# Designing a minibinder for a Cryobacterium BPL/LPL protein

A surface that mixes strands, loops and helices poses a chemical problem: a binder must cover hydrophobic side chains without burying charges or backbone polar groups that have no partner. Here that surface belonged to a BPL/LPL catalytic domain-containing protein from Cryobacterium, and the binder was a 63-residue miniprotein. All structures and effects on binding described below were inferred by computation, and none was observed experimentally.

Target sequence, possibly a single domain of the protein: MPEFAGASAAARRLGFDPVIRLAGGRAVAYDQTCLVIDLMAPLALFDNHIAAFDAGAACFRDVLSDLGIDARVGPVPGEYCAGAHSVNARGQVKIVGLAQRAMRRSRLLTACIVLEAPDRLRPVVDAVYSAMKLDWSRESLGSVRDEGVQGSLDEVVHELVTGLQQRHAAWALPQKTIVDGVLA

Starting binder: VDDDFYFRFVDDDDGLFLVVRRFRDSSARDAHRLLRRLLRENGFDVDDDDFFFLVSPRGPDDR

The two are predicted to dock like this:
């Protein structure tokens, strides 16, 4: 597809490697300032992909809120890879992007959290989106650090992972129902 | 596999699996291959196709 060739060339000119599988406007950029969280669960744990997104987004919102961020679930005007289940700060900047893939027996929910310095990512997102003829606002991209969270990146990662570990059981358990001896 | 970038646990009864990835010295391509391998080694079904357009800094292994 021609727009992918242009987007790939633009990414390479900026020192980024493209890994391409087309899914429309779902281009994502990340580097060493990002944290990627992958949650794998049985497919049947949630009734549908929307239920899985609702639960996952709420979990990330609550973990970020524990760090002192005014975290909310919902899109930010002009965000890249727009979706109803982004996690934002103050309704103004995207911090966590969520994506999901259902397989035969499993569901993968993947999150990319921008920890700091989103200015490093903005040029490549801009070039990739421009090459794909997609609009976005550079100001829509935020970070955990920009919202006032202190400490080294390793310390911030530790707090995020600890919060996720405490909450993943709630994410998994409340959506599971047994009806007449059959797991729903 | 770069153990510095992956945190995982397995709930014995529920099959929930958490993978935490940092991109210190690896490319997105390497990270995806690693994730698939880790998931398969831990009993999850995964397919071979990617559905994301991802870009990451060029790594030393991308030559």
């Amino acid at each position: 597809m021609p727009e992918f060739a242009g987007a790939s060339a633009a990414a390479r000119r900026l020192g980024f490697d493209p890994v391409i599988r087309l899914a429309g406007g779902r281009a994502v950029a990340y580097d060493q300032t990002c944290l990627v969280i992958d949650l794998m669960a049985p497919l049947a744990l949630f009734d549908n992909h929307i239920a899985a997104f609702d639960a996952g987004a709420a979990c990330f919102r609550d973990v970020l809120s524990d760090l002192g961020i005014d975290a909310r679930v919902g899109p930010v005007p002009g965000e890249y890879c727009a979706g109803a289940h982004s996690v934002n700060a103050r309704g103004q900047v995207k911090i966590v992007g969520l994506a999901q893939r259902a397989m035969r027996r499993s569901r993968l929910l993947t999150a990319c959290i921008v920890l700091e310095a989103p200015d490093r990512l903005r040029p490549v997102v801009d070039a990739v989106y421009s090459a794909m003829k997609l609009d976005w606002s550079r100001e829509s991209l935020g970070s955990v650090r920009d919202e006032g969270v202190q400490g080294s990146l390793d310390e911030v990662v530790h707090e995020l992972v600890t919060g996720l570990q405490q909450r993943h059981a709630a994410w998994a358990l409340p959506q599971k129902t047994i009806v007449d001896g059959v797991l729903a | 596999v770069d153990d510095d970038f992956y945190f995982r646990f397995v709930d014995d009864d529920d099959g929930l699996f958490l993978v935490v990835r940092r991109f210190r010295d690896s490319s997105a391509r390497d990270a995806h291959r690693l994730l698939r391998r880790l998931l398969r080694e831990n009993g999850f079904d995964v397919d071979d196709d990617d559905f994301f357009f991802l870009v990451s800094p060029r790594g030393p292994d991308d030559r």

Each mutant was made from the current lead, initially the starting binder, and compared with it. All replacements were in the binder.

## The loop after strand 2

R22K was predicted to be harmful. The replacement kept the positive charge in this loop, but neither version could be placed reliably on the target, so no contacts explained the result.

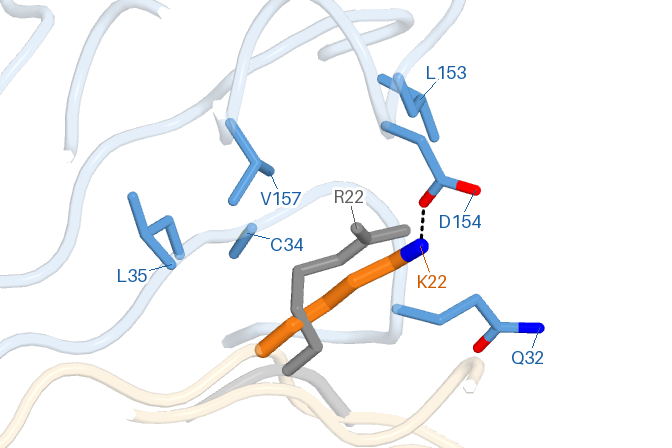
R22K, with the old side chain in gray, the new one in orange and target residues, including L35, D154 and V157, in blue. Each close-up shows one of several predicted models, with close polar atoms joined by dashes; a bond that most other predictions lack is treated as absent in the text.

## Strand 3 and other positions along the interface

V55I, in strand 3, was predicted to be neutral. With this slightly larger branched side chain the binding geometry was still undefined, and the starting binder remained the current lead.

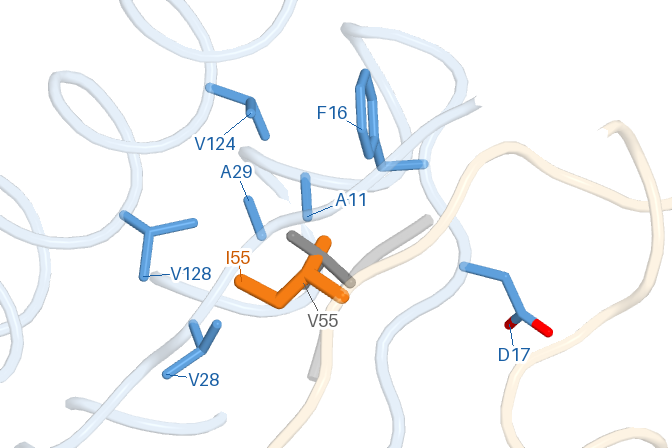
V55I with target residues including F16, V28 and A29.

Predicted affinity rose with F52G+V55A+S56A, which became the current lead. The binder now had a defined position, with strand 3 forming backbone-to-backbone hydrogen bonds: G52 with target R21 and A23, A55 with target V28 and Y30, and A56 with target D17. A55 also rested against target F16 and A29. Smaller side chains may have let the backbones approach closely enough to pair, although no single replacement could be credited.

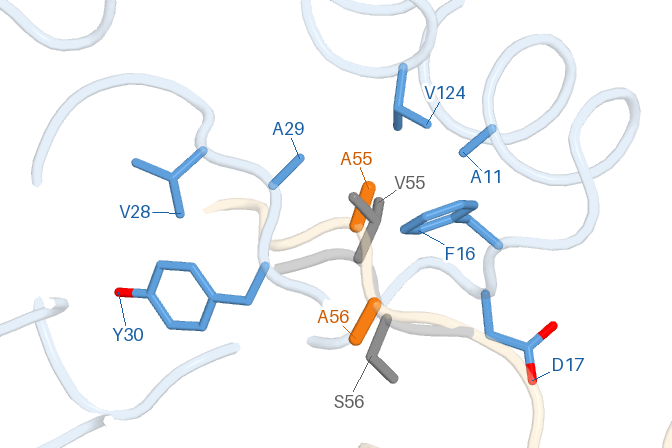
V55A and S56A with target residues including F16, D17, V28, A29 and Y30.

D47P+F51R was predicted to strengthen binding and was carried forward. In the loop before strand 3, D47 had formed a salt bridge with target R101, whereas proline lay against target L22, R101 and M103. Binder R51 kept the phenylalanine's contact with target R101 and added a backbone hydrogen bond to target R21. Binder H32 and V46 also gained contact with target L22. The new packing and pairing may have outweighed the lost salt bridge and the close approach of like charges.

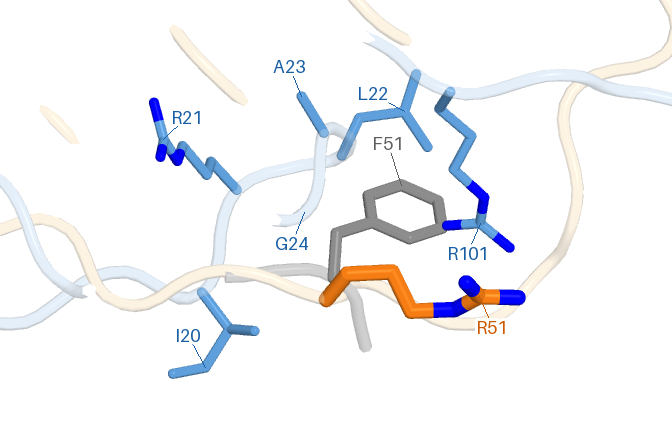
F51R with target residues including R21, L22 and R101.

Y6D+R22L+A56L left predicted affinity about unchanged and was not adopted. In strand 1, aspartate lost the tyrosine's contact with target V157. Binder L22 still touched target L35, but gave up the arginine's contact with target V157 and its salt bridge to target D154. L56 kept the backbone bond to target D17 and additionally reached target Y30. These losses and gains may have cancelled.

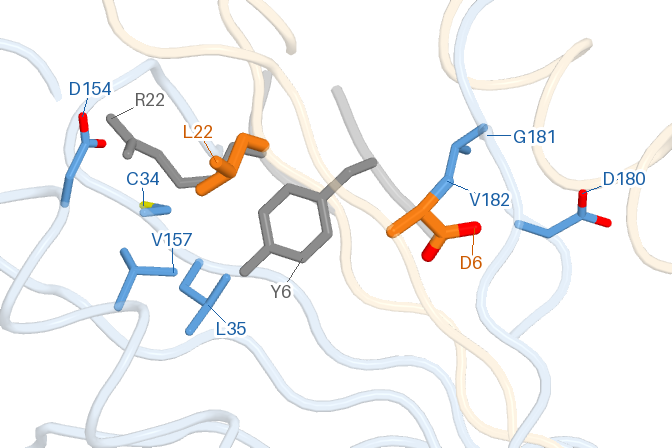
R22L and Y6D with target residues including L35, D154 and V157.

L54S was predicted to be beneficial and joined the current lead. Leucine had contacted target V19, V28, A29 and Y30. Serine retained the contact with target Y30 and the backbone bond to target V19, while adding a hydrogen bond to target R21. Next door, binder F53 gained contact with target I20. A small polar group apparently suited this spot beside an arginine better than hydrophobic bulk did.

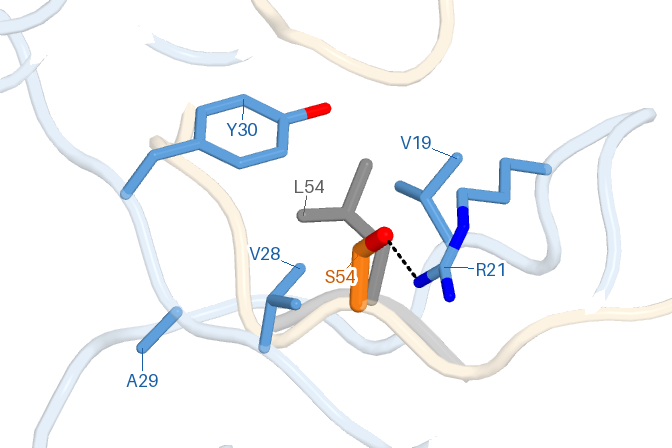
L54S with target V19, R21, V28, A29 and Y30.

D50A, just before strand 3, was predicted to weaken binding and was dropped. Aspartate had touched target I20 and R21, but alanine reached only I20. Losing a negative charge near the arginine may have mattered, although no salt bridge had been modelled there.

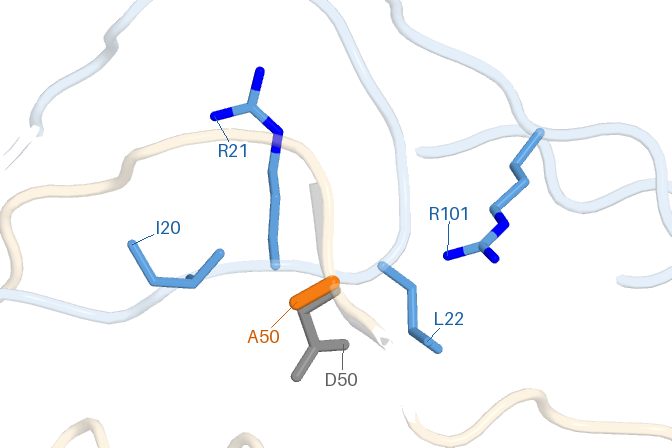
D50A with target I20, R21, L22 and R101.

## Strand 2 and its flanking loops

With D12F+L16M+S26I, predicted affinity rose sharply, and this mutant became the current lead. Loop residue D12 had lacked a stable partner, whereas phenylalanine settled against target P42, L45, A172 and L173. In strand 2, methionine kept the leucine's contacts with target A41, W171 and A172 and extended to target P42, L45 and H168. Neither serine nor isoleucine at binder position 26 engaged the target consistently.

An aromatic ring and a flexible nonpolar chain plausibly suited this largely hydrophobic patch, though their contributions were not separated. Strand 1 also changed partners: binder F7 and F9 gained backbone bonds to target G181 and V179, respectively, and binder R8 formed a salt bridge with target D180, while F7 left target V161 and Q165.

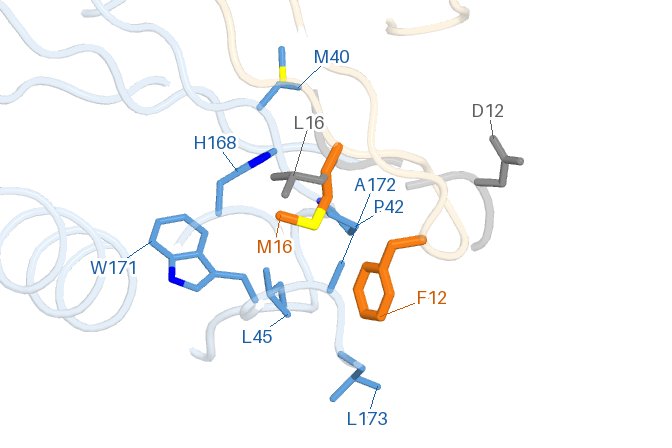
L16M and D12F with target residues including P42, L45, W171, A172 and L173.

## The helix and the loops around strand 3

D2S+D45P was predicted to be deleterious and was set aside. Near the binder's N terminus, serine merely grazed target D154, where aspartate had made no lasting contact. D45 had rested against target R104, but proline only brushed target M103 and R105. The lost contact or a more constrained loop could have been responsible.

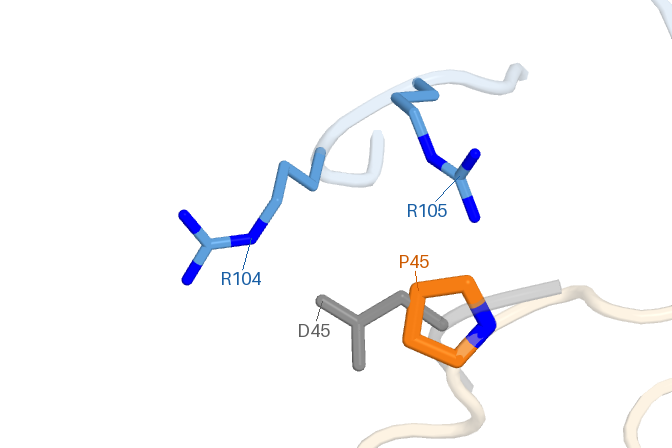
D45P with target R104 and R105.

Predicted affinity fell steeply with the helix replacements R29I+L35Y, which were not kept. I29 still touched target D17 but could not reproduce the arginine's salt bridge. Y35 hydrogen-bonded to target D38, against which leucine had packed. The lost charge pair or the tyrosine's bulk might explain the decline, and binder A28 and H32 also lost contact with target Y30 and R21, respectively.

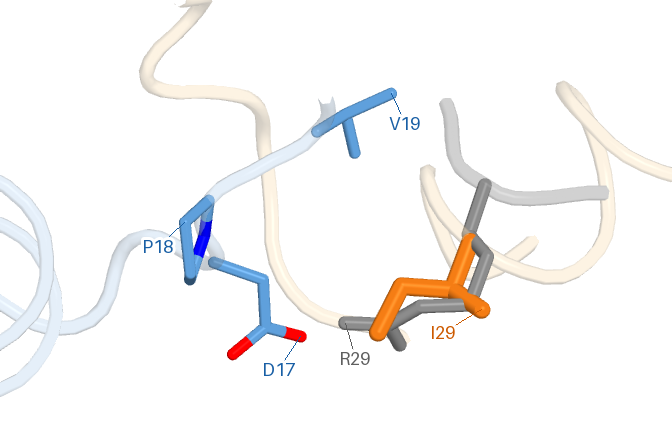
R29I with target D17, P18 and V19.

P57L, just after strand 3, was predicted to be very harmful and was rejected. Proline had lain against target Y30, D31 and Q32, whereas leucine contacted target F16 and D31 and made a backbone bond to target Y30. Farther away, binder F7 and F9 lost their backbone bonds to the target. Proline's rigid ring may have maintained a geometry on which the wider interface depended.

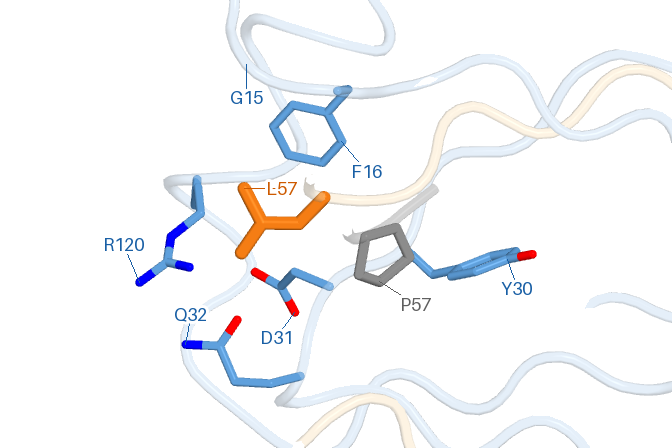
P57L with target residues including F16, Y30, D31 and Q32.

D50A, now made in the lead containing F12, M16 and I26, was predicted to weaken binding greatly, so aspartate stayed. Alanine again lost contact with target R21. This time, hydrogen bonds from binder D49 to target R101 and from binder R58 to target R12 also disappeared, suggesting that D50 helped organize the loops around strand 3.

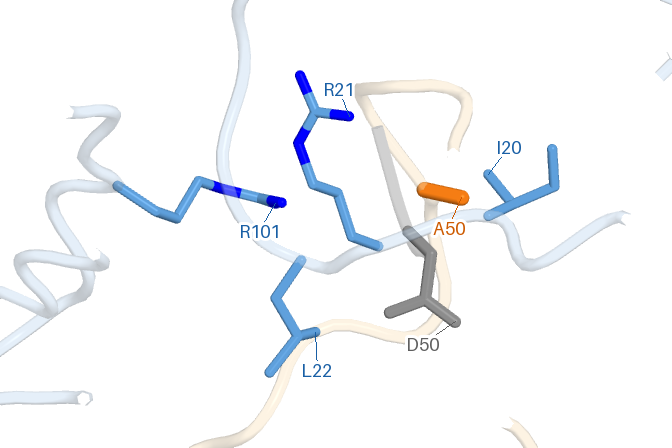
D50A alongside target I20, R21, L22 and R101.

F44Y+D45P lowered predicted affinity and was discarded. Tyrosine preserved the phenylalanine's contacts with target M40 and S106, while proline again lost target R104 and only skimmed target M103. That recurrence cast suspicion on D45P, although it was never tested alone.

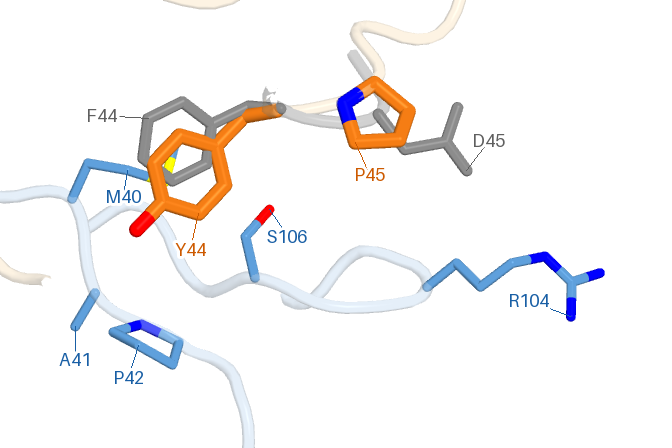
F44Y and D45P with target residues including M40, R104 and S106.

D45P+P57L+G59P was predicted to be strongly deleterious and was not retained. P45 once more lacked the contact with target R104. L57 exchanged packing against target Y30 for a backbone bond and reached target F16 and R120. P59 made marginal contact with target Q32, where glycine had had no steady partner. The outcome agreed with that of P57L alone, and the added contacts brought no evident rescue.

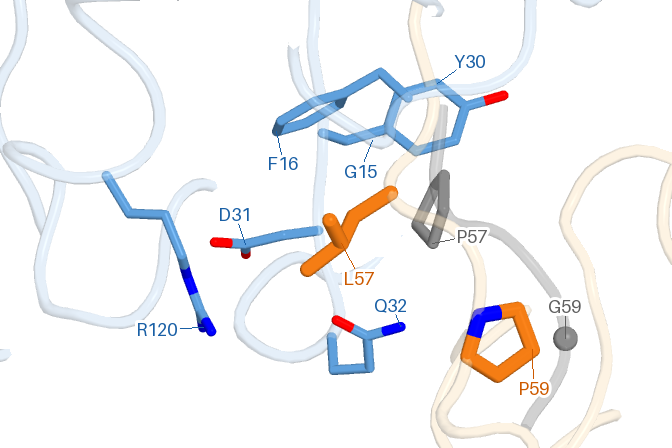
P57L and G59P with target residues including F16, Y30, Q32 and R120.

A large fall in predicted affinity followed F44M+D45N+A55M, leaving the current lead in place. M44 kept the contacts with target M40 and S106, but N45 had only a faint hold on target M103 and R104. M55 retained the alanine's backbone bonds and contact with target A29, and also reached target A11, F16, A27, V28 and V128. Meanwhile, binder F23 and A28 lost target Q32 and Y30, respectively. Methionine may have crowded the paired strand, but the loop replacements could also have contributed.

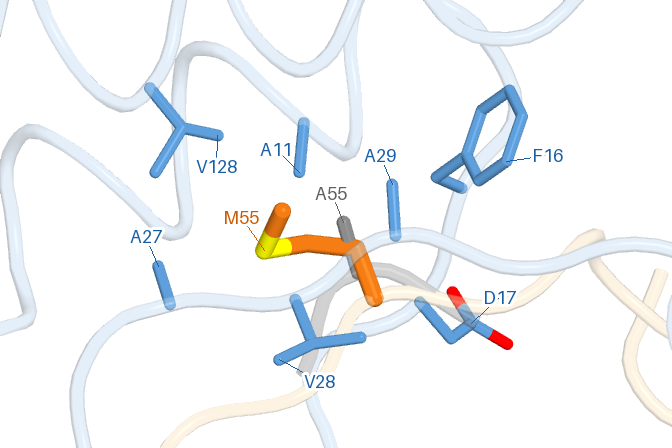
A55M with target residues including A11, F16, V28, A29 and V128.

## The whole interface

The best design combined D12F+L16M+S26I+D47P+F51R+G52 in place of F52, with L54S+V55A+S56A completing strand 3. It was predicted to bind far more strongly than the starting binder, and its interface was modelled with confidence.

Final binder: VDDDFYFRFVDFDDGMFLVVRRFRDISARDAHRLLRRLLRENGFDVPDDDRGFSAAPRGPDDR

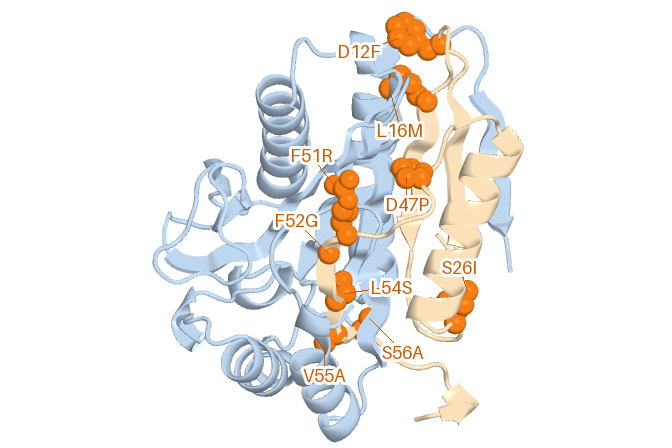
The final complex, with the target in pale blue, the binder in pale orange and side chains that differ from the start as orange spheres.

The predictions favored an interface built on backbone pairing: binder strand 1 along target T177 to L183, strand 2 along target V36 to M40, and strand 3 with target D17 to A23 and V28 to Y30. In strand 3, they favored small residues at positions 52, 55 and 56 as a group, and a serine at 54 bonded to target R21, while binder F53 supplied hydrophobic bulk. Nonpolar F12 and M16 were favored together against the patch around target P42, L45 and A172, as were binder P47 and R51 beside target L22 and R101.

The clearest residues to preserve in the binder were the aspartate at 50 and the proline at 57. Combined replacements gave less direct support for keeping R29 opposite target D17, L35 beside target D38, and D45 against target R104. The predictions disfavored alanine at binder position 50 and leucine at 57 and, less certainly, proline at 45 and methionine at 55, even where a larger side chain touched more of the target.